Tuning a minibinder against a Bacillales immunity protein

The target is immunity protein 50 of a polymorphic toxin system from Bacillales: MIKNIGLITDELQNFSFADIKCISNFNLSFQKEFNVHSSLLDIDFIIEGNGNGYLVQFRFHNPQSISFESGGLYHQISLNIEDITERGWEKMKFEVEDYEENTLHFFCSEIEILSISETNYVI

The starting design is a 67-residue minibinder: RLGIESVEVEESDDPITINIRRSPSEDRDPRVRLQVEEDEDGNLLIDLTYTDADGNIRLRYSTILRN

The predicted pose of the binder on its target:
Amino acid sequence: MIKNIGLITDELQNFSFADIKCISNFNLSFQKEFNVHSSLLDIDFIIEGNGNGYLVQFRFHNPQSISFESGGLYHQISLNIEDITERGWEKMKFEVEDYEENTLHFFCSEIEILSISETNYVI
Amino acid sequence: RLGIESVEVEESDDPITINIRRSPSEDRDPRVRLQVEEDEDGNLLIDLTYTDADGNIRLRYSTILRN
Repeated sequence: MIKNIGLITDELQNFSFADIKCISNFNLSFQKEFNVHSSLLDIDFIIEGNGNGYLVQFRFHNPQSISFESGGLYHQISLNIEDITERGWEKMKFEVEDYEENTLHFFCSEIEILSISETNYVI
Repeated sequence: RLGIESVEVEESDDPITINIRRSPSEDRDPRVRLQVEEDEDGNLLIDLTYTDADGNIRLRYSTILRN
């Protein structure tokens, strides 16, 4: 489902999306090749586990209908990712949202973990 | 604290990139809002606003990427 999730689960064997606490970076890029738009959304999340803070970089492929609002001292996030393949929409396999404050919402075709590293940003 | 450090838009002959970075910061209550919608013809409508903690608009970026 999520590509390369082993990068997280090797570090945090009991990983849950509830361990994701806040956003530290949001990078959206668009490219046009052969008259087709493609896009990548990379989000860095701060995760707590095993008494440590971790920075985990997620890549979302071809995000659509993006709504993002960020402010305050932290961008706290209550992340939910739902597999929506059964809805039958082309290239929309996941719905990603902040279910408490609605500061993030989009659909995407693929989710991939790019990296995990320890960080000194402890929540 | 992990406040908004920067909001950057890069445009070139190639990709458009929007980056919003948060880091330890003294800024309190700046706001970034981004909306990206697709219209019925497949064009992407991008609207980005960055308002600093004093209420001043630091960046307003609105564009259409045609299909």

The site lies along two exposed strand edges. Binder strand 2 pairs through backbone hydrogen bonds with the target's Ser24 to Phe30, and binder strand 3 with the target's Ile66 to Ser70. Between them, binder side chains meet the target's Phe26, Phe30 and Phe68, while target His37 and the loop from Gly71 to His75 flank the site. All structures and binding effects here are model predictions, so experiments could tell a different story. Each design is made from the best so far, the incumbent, and compared with it.

The first design combines V32S and N67S. Binder Val32, in strand 3, pairs with the backbone of target Ser70, and the terminal Asn67 grazes target Lys32, Asn35 and His37. The pair comes out behind in the prediction. Ser32 keeps the pairing and adds hydrogen bonding to Ser70, but the binder's N-terminus loses contact with target Leu73 and Ser24. Serine favors strands less than valine does, which may matter, though either mutation could be responsible.

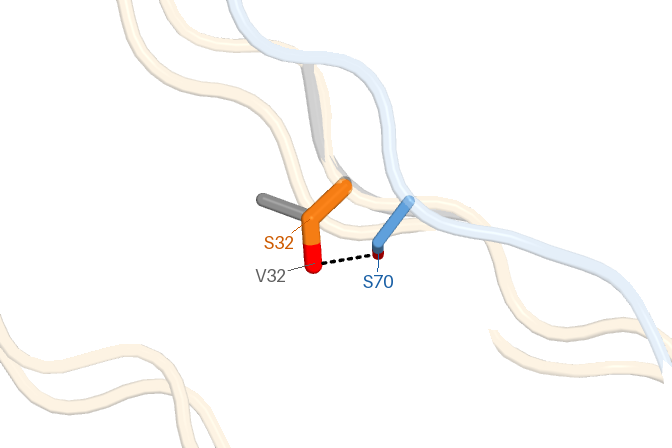
V32S beside target Ser70, with the old side chain in gray, the new one in orange and target residues in blue. The close-ups each come from a single predicted structure, whose polar contacts are dashed; only those that persist from model to model count as bonds in the text.

D29T changes a binder loop residue that only brushes target Gly72. Predicted binding is reduced. Threonine makes the same faint contact, while binder Arg1 and Leu2 lose packing against the target. Aspartate may suit the shape of this loop better.

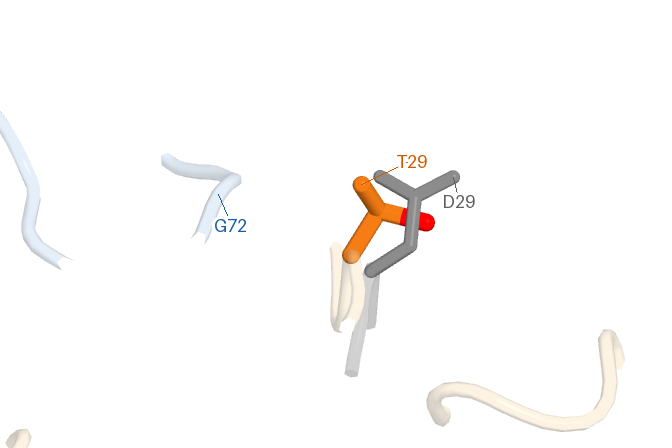
D29T next to target Gly72.

L34A shortens a strand 3 side chain that rests on target Phe26 and Phe68, at a position whose backbone also pairs with Phe68. It is computed to be strongly unfavorable, and the binder can no longer be placed reliably. A methyl group probably cannot fill the space against those rings, leaving a gap in the hydrophobic center of the interface.

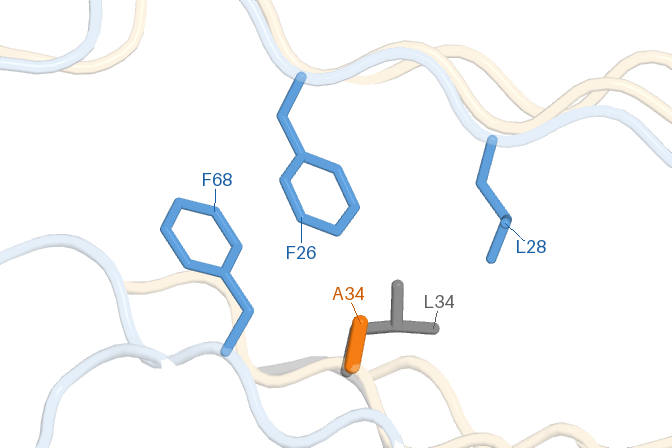
L34A with target Phe26, Leu28 and Phe68.

I20L arrives together with N67R. Binder Ile20, in strand 2, pairs with target Phe26 and lies against both Phe26 and Phe68, whereas Asn67 is peripheral. The combination is expected to reduce affinity. Leu20 keeps the same partners and Arg67 stays marginal, but binder Asn19 loses its hydrogen bonds to target Asn25 and Phe26. Isoleucine, which branches close to the backbone, may hold the strand better, although its effect is not isolated here.

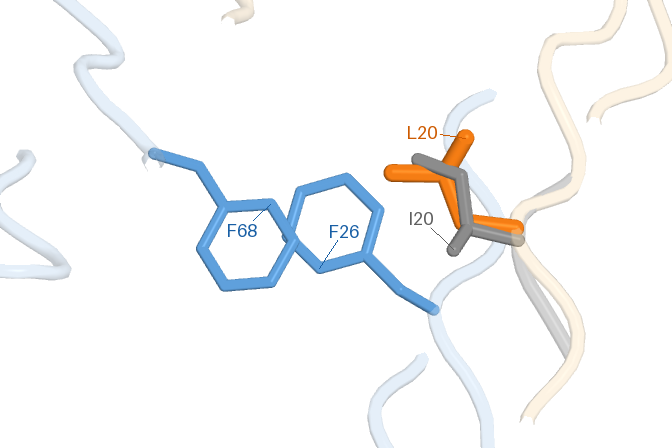
I20L with target Phe26 and Phe68.

L65Y puts an aromatic ring in binder strand 5, where leucine contacts target Phe30 and His37. Predicted binding is essentially unchanged, so the incumbent stays. Tyrosine keeps those partners, reaches target Gln31 and hydrogen bonds to the backbone of target Lys32. Losses elsewhere, including the packing of binder Leu34 against target Phe68, may cancel the gains.

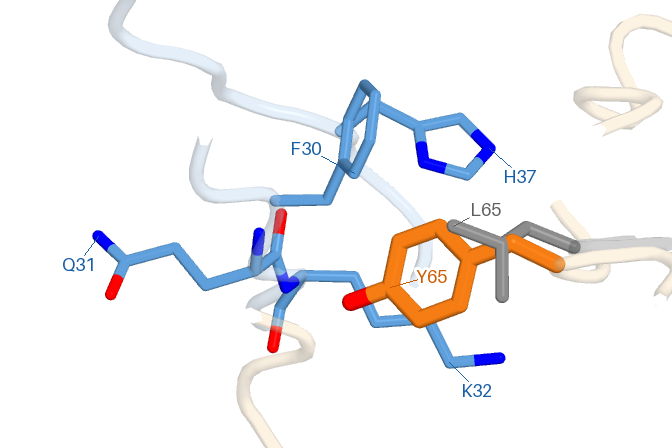
L65Y among target Phe30, Gln31, Lys32 and His37.

I20W enlarges the strand 2 isoleucine that sits against target Phe26 and Phe68. This design comes out behind in the prediction. Tryptophan makes no consistent contact with the target, and even the backbone pairing at this position disappears. Its double ring is probably too bulky for the space, however hydrophobic the surroundings.

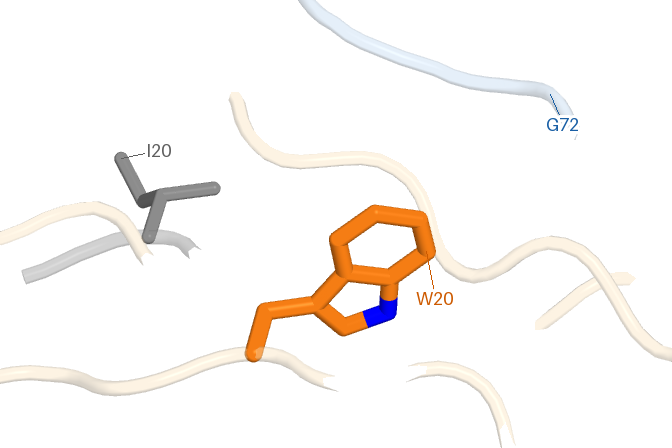
I20W with target Gly72, the old binder superimposed on the new pose.

P15A replaces a proline at the start of binder strand 2 that lightly touches target Phe30 and Gln31. Predicted binding is greatly improved, and this design becomes the incumbent. Alanine touches the target just as lightly, but neighboring binder Asp14 now pairs with the backbone of target Lys32. Proline restricts backbone geometry, so removing it plausibly lets the strand pairing run further. Elsewhere, binder Leu2 trades its contacts with target Ser24, Leu73 and Tyr74 for Cys22.

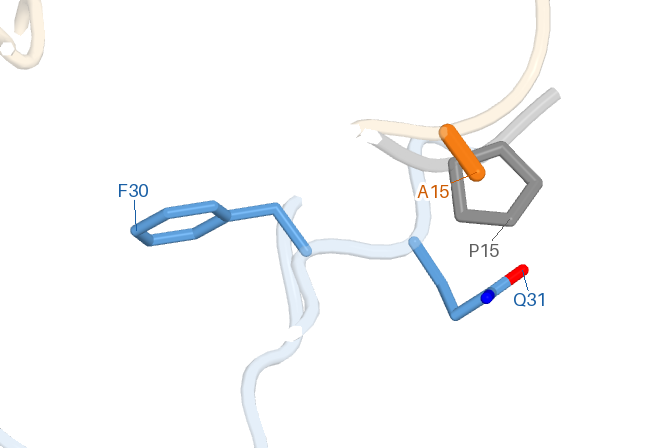
P15A beside target Phe30 and Gln31.

With Ala15 in place, the next design adds R31N and R66Q. Binder Arg31, in strand 3, skims target Ser70 and Gly72, and Arg66, in the tail, skims target His37. The pair is computed to be about neutral and is not kept. Asn31 lies against target Glu69 and hydrogen bonds to it, and the backbone of Gln66 bonds to His37. Such polar contacts may gain little because they replace bonds to water.

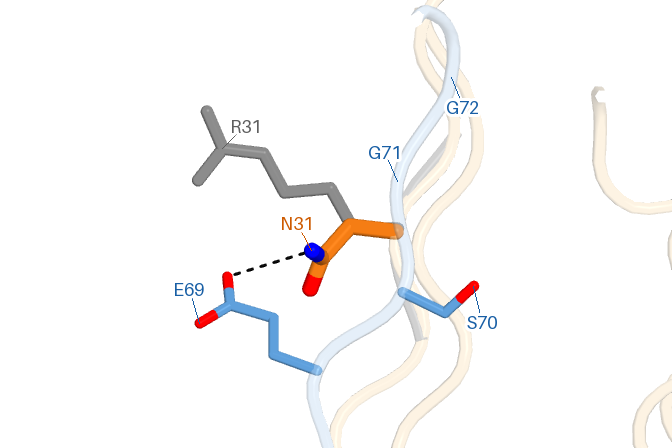
R31N with target Glu69, Ser70, Gly71 and Gly72.

Q35T alters a strand 3 residue that, in the incumbent, makes only glancing contact with target Ile66 and Ser67. The prediction puts it level with the incumbent, which stands. Threonine is just as loosely engaged, suggesting that this side chain contributes little.

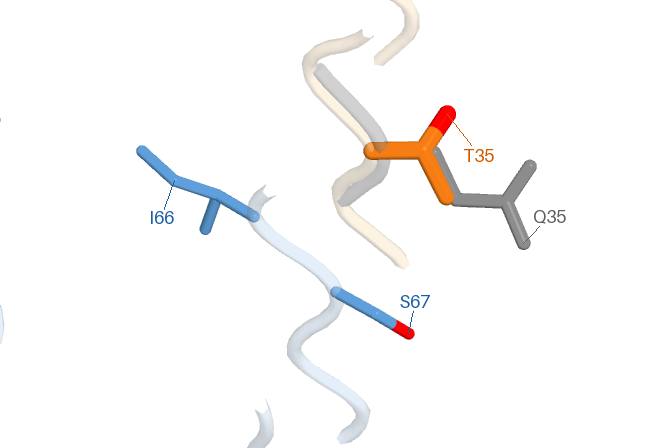
Q35T next to target Ile66 and Ser67.

R1K exchanges positive residues at the binder's N-terminus, where arginine now just reaches target Ile123. No real change in affinity is expected, and Arg1 stays. Lysine brushes target Leu73, His75 and Ile123, consistent with a loose end that accepts either residue.

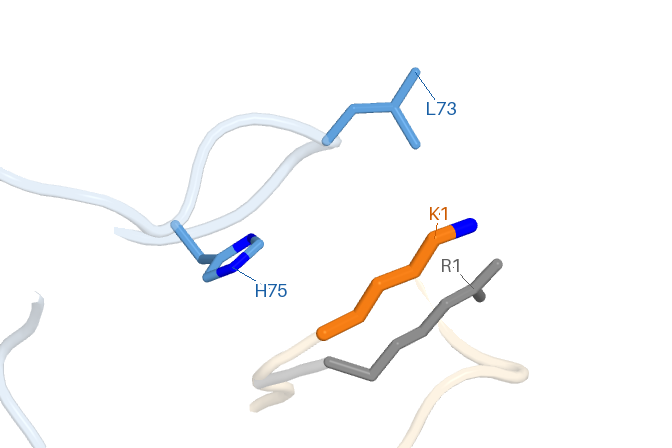
R1K near target Leu73 and His75.

R31K makes the same exchange in strand 3, where the arginine grazes target Ser70 and Gly72. Predicted binding is about the same, and the mutation is left behind. Lysine has only faint contact with target Ser70 and Gly71. Together with the asparagine variant, this suggests a tolerant position.

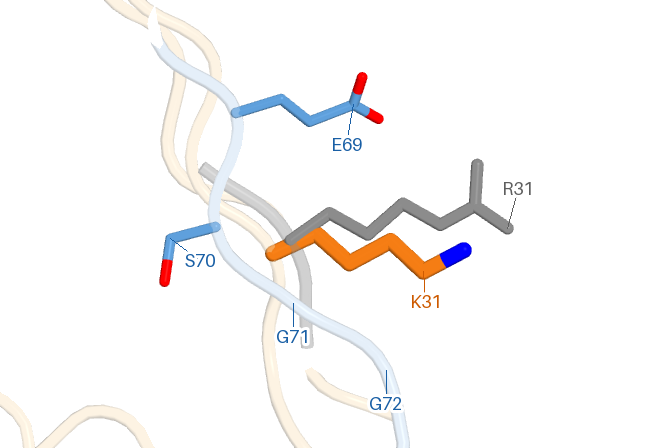
R31K alongside target Glu69, Ser70, Gly71 and Gly72.

I16V and I20T change two isoleucines in binder strand 2. Ile16 pairs with target Phe30 and leans on it, while Ile20 covers target Phe26 and Phe68. The design comes out far behind in the prediction. Both new residues keep their backbone hydrogen bonds but lose their packing against the rings. Smaller side chains, one of them polar, probably leave this hydrophobic surface poorly covered, though the cost cannot be divided between them.

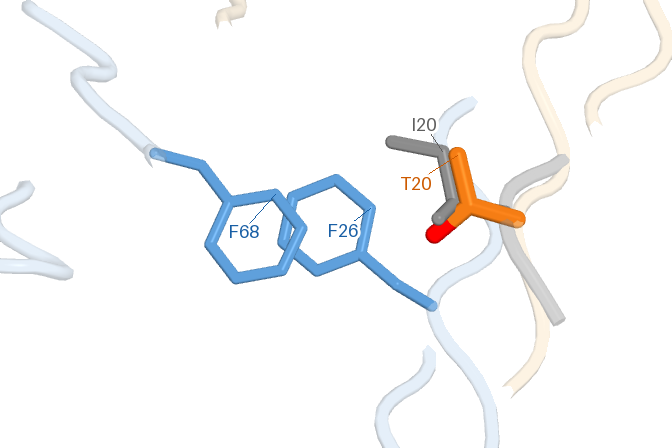
I20T with target Phe26 and Phe68.

V32K puts a long, charged side chain where the strand 3 valine pairs with target Ser70. It is expected to reduce affinity sharply. No dependable bound arrangement emerges, so there are no new contacts to read. Given the earlier serine design, the position may need a compact, nonpolar residue that favors a strand.

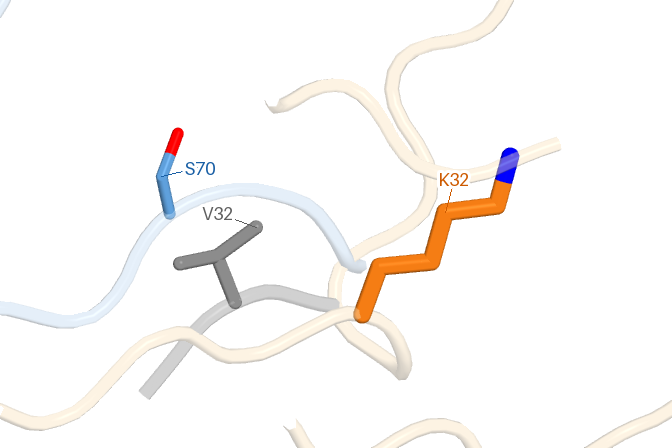
V32K beside target Ser70, with the variant superimposed on the earlier design's pose.

I16L rearranges the branching of the strand 2 side chain that leans on target Phe30. It is computed to be roughly neutral, and Ile16 is retained. Leucine preserves both the pairing and the packing, although binder Val36 loses contact with Phe30. Either hydrophobic residue of this size seems to serve.

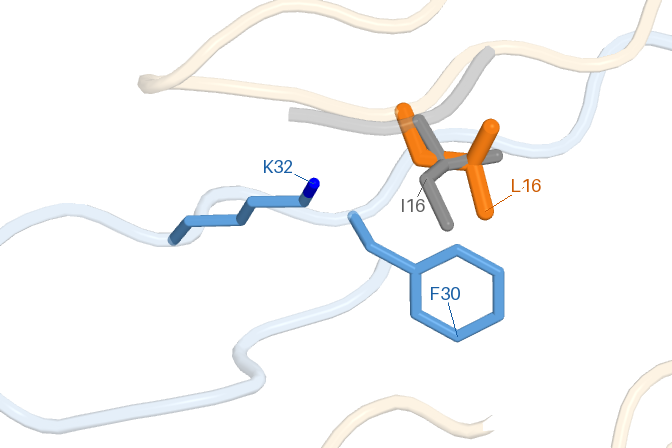
I16L near target Phe30 and Lys32.

R22Y is paired with L65M. Binder Arg22, in strand 2, pairs with and rests on target Ser24, and hydrogen bonds to target Ser70 and, through its backbone, Tyr121. Binder Leu65 now contacts target Phe30 and Lys32. The combination is expected to enhance affinity and becomes the incumbent, with Ala15 still in place. Tyr22 keeps the bonds to Ser24 and Ser70 while adding packing against target Ile23 and Ser70, and Met65 adds target Gln31. A ring tipped with a hydroxyl may bridge the two target strands well, and flexible methionine may settle closely onto its patch, but neither mutation can be credited alone.

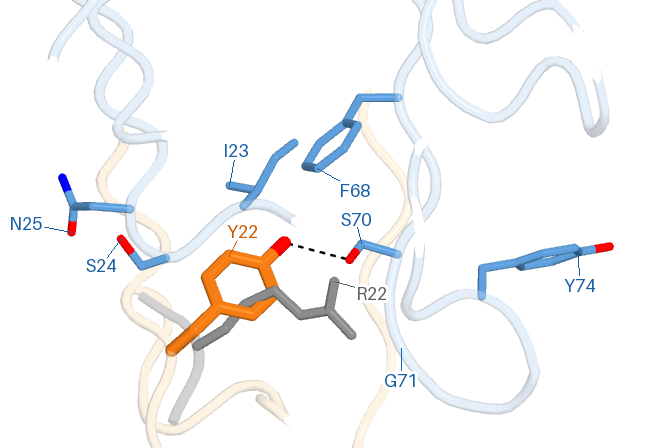
R22Y among target Ile23, Ser24, Asn25, Phe68, Ser70, Gly71 and Tyr74.

E37Y replaces a strand 3 glutamate that scarcely reaches target Ser65. Predicted binding is reduced. The tyrosine finds no lasting partner on the target, and the contacts do not explain the drop.

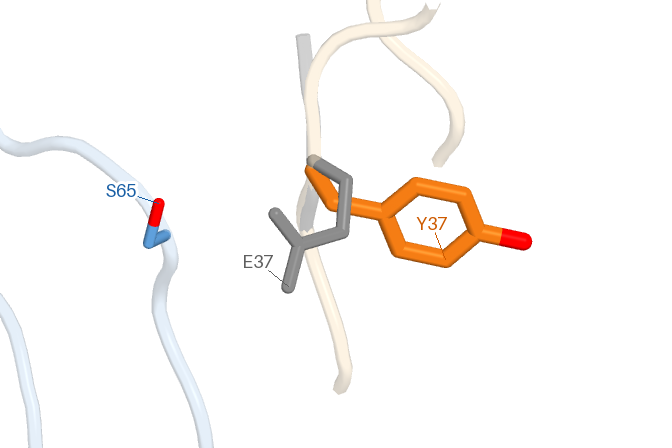
E37Y near target Ser65.

Y22F comes with D29S. Binder Tyr22 lies against target Ile23, Ser24 and Ser70 and hydrogen bonds to Ser70. In this incumbent, the binder's loop residue Asp29 bonds to target His75 and the backbone of Gly72. The pair is computed to be unfavorable. Phe22 extends its packing to target Phe68 and His75 but lacks the bond to Ser70, and Ser29 merely grazes target Gly71. The lost polar contacts may outweigh the extra packing. Since D29T also fell behind, the missing tyrosine hydroxyl need not be the cause.

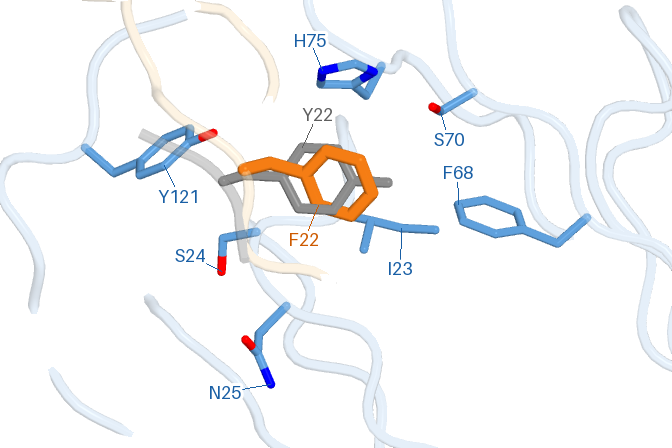
Y22F among target Ile23, Ser24, Asn25, Phe68, Ser70, His75 and Tyr121.

The best design overall carries P15A, R22Y and L65M. It comes out far ahead of the start in the prediction, with a confidently modelled interface. Its sequence is: RLGIESVEVEESDDAITINIRYSPSEDRDPRVRLQVEEDEDGNLLIDLTYTDADGNIRLRYSTIMRN

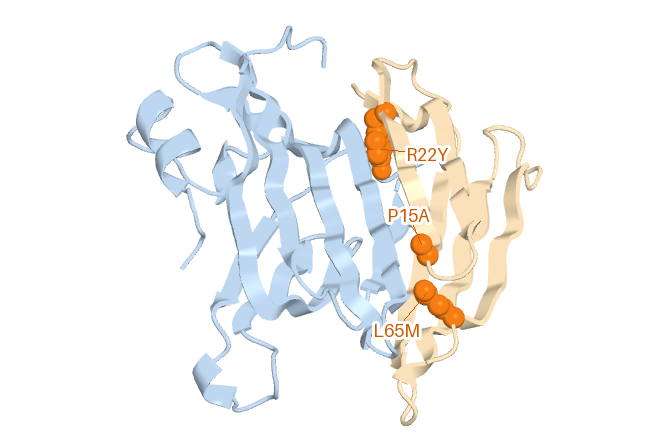
The final complex, with the target in pale blue, the binder in pale orange and the side chains that differ from the start as orange spheres.

Against this target, the predictions favor a binder that pairs with both strand edges and covers the phenylalanines between them. Binder positions 14, 16, 18, 20 and 22 follow the target's backbone from Lys32 to Ser24, and positions 32, 34 and 36 follow it from Ser70 to Ile66. Alanine is preferred to proline at binder position 15, apparently because it allows the longer pairing. Medium-sized hydrophobic side chains suit the center: binder Ile20 and Leu34 by target Phe26 and Phe68, and isoleucine or leucine at 16 by target Phe30, which binder Val36, Leu44 and Ile46 also cover.

Around that center, the predictions favor valine at binder position 32, aspartate at 29 facing the target's Gly72 and His75, and tyrosine at 22 together with methionine at 65. Binder positions 1, 31, 35 and 66 appear tolerant of the changes tried. The changes to avoid are alanine at 34, lysine at 32, tryptophan at 20, tyrosine at 37, and shrinking 16 and 20 together. An added hydrogen bond at the rim does not by itself promise better predicted binding, so the backbone pairing and its hydrophobic cover come first.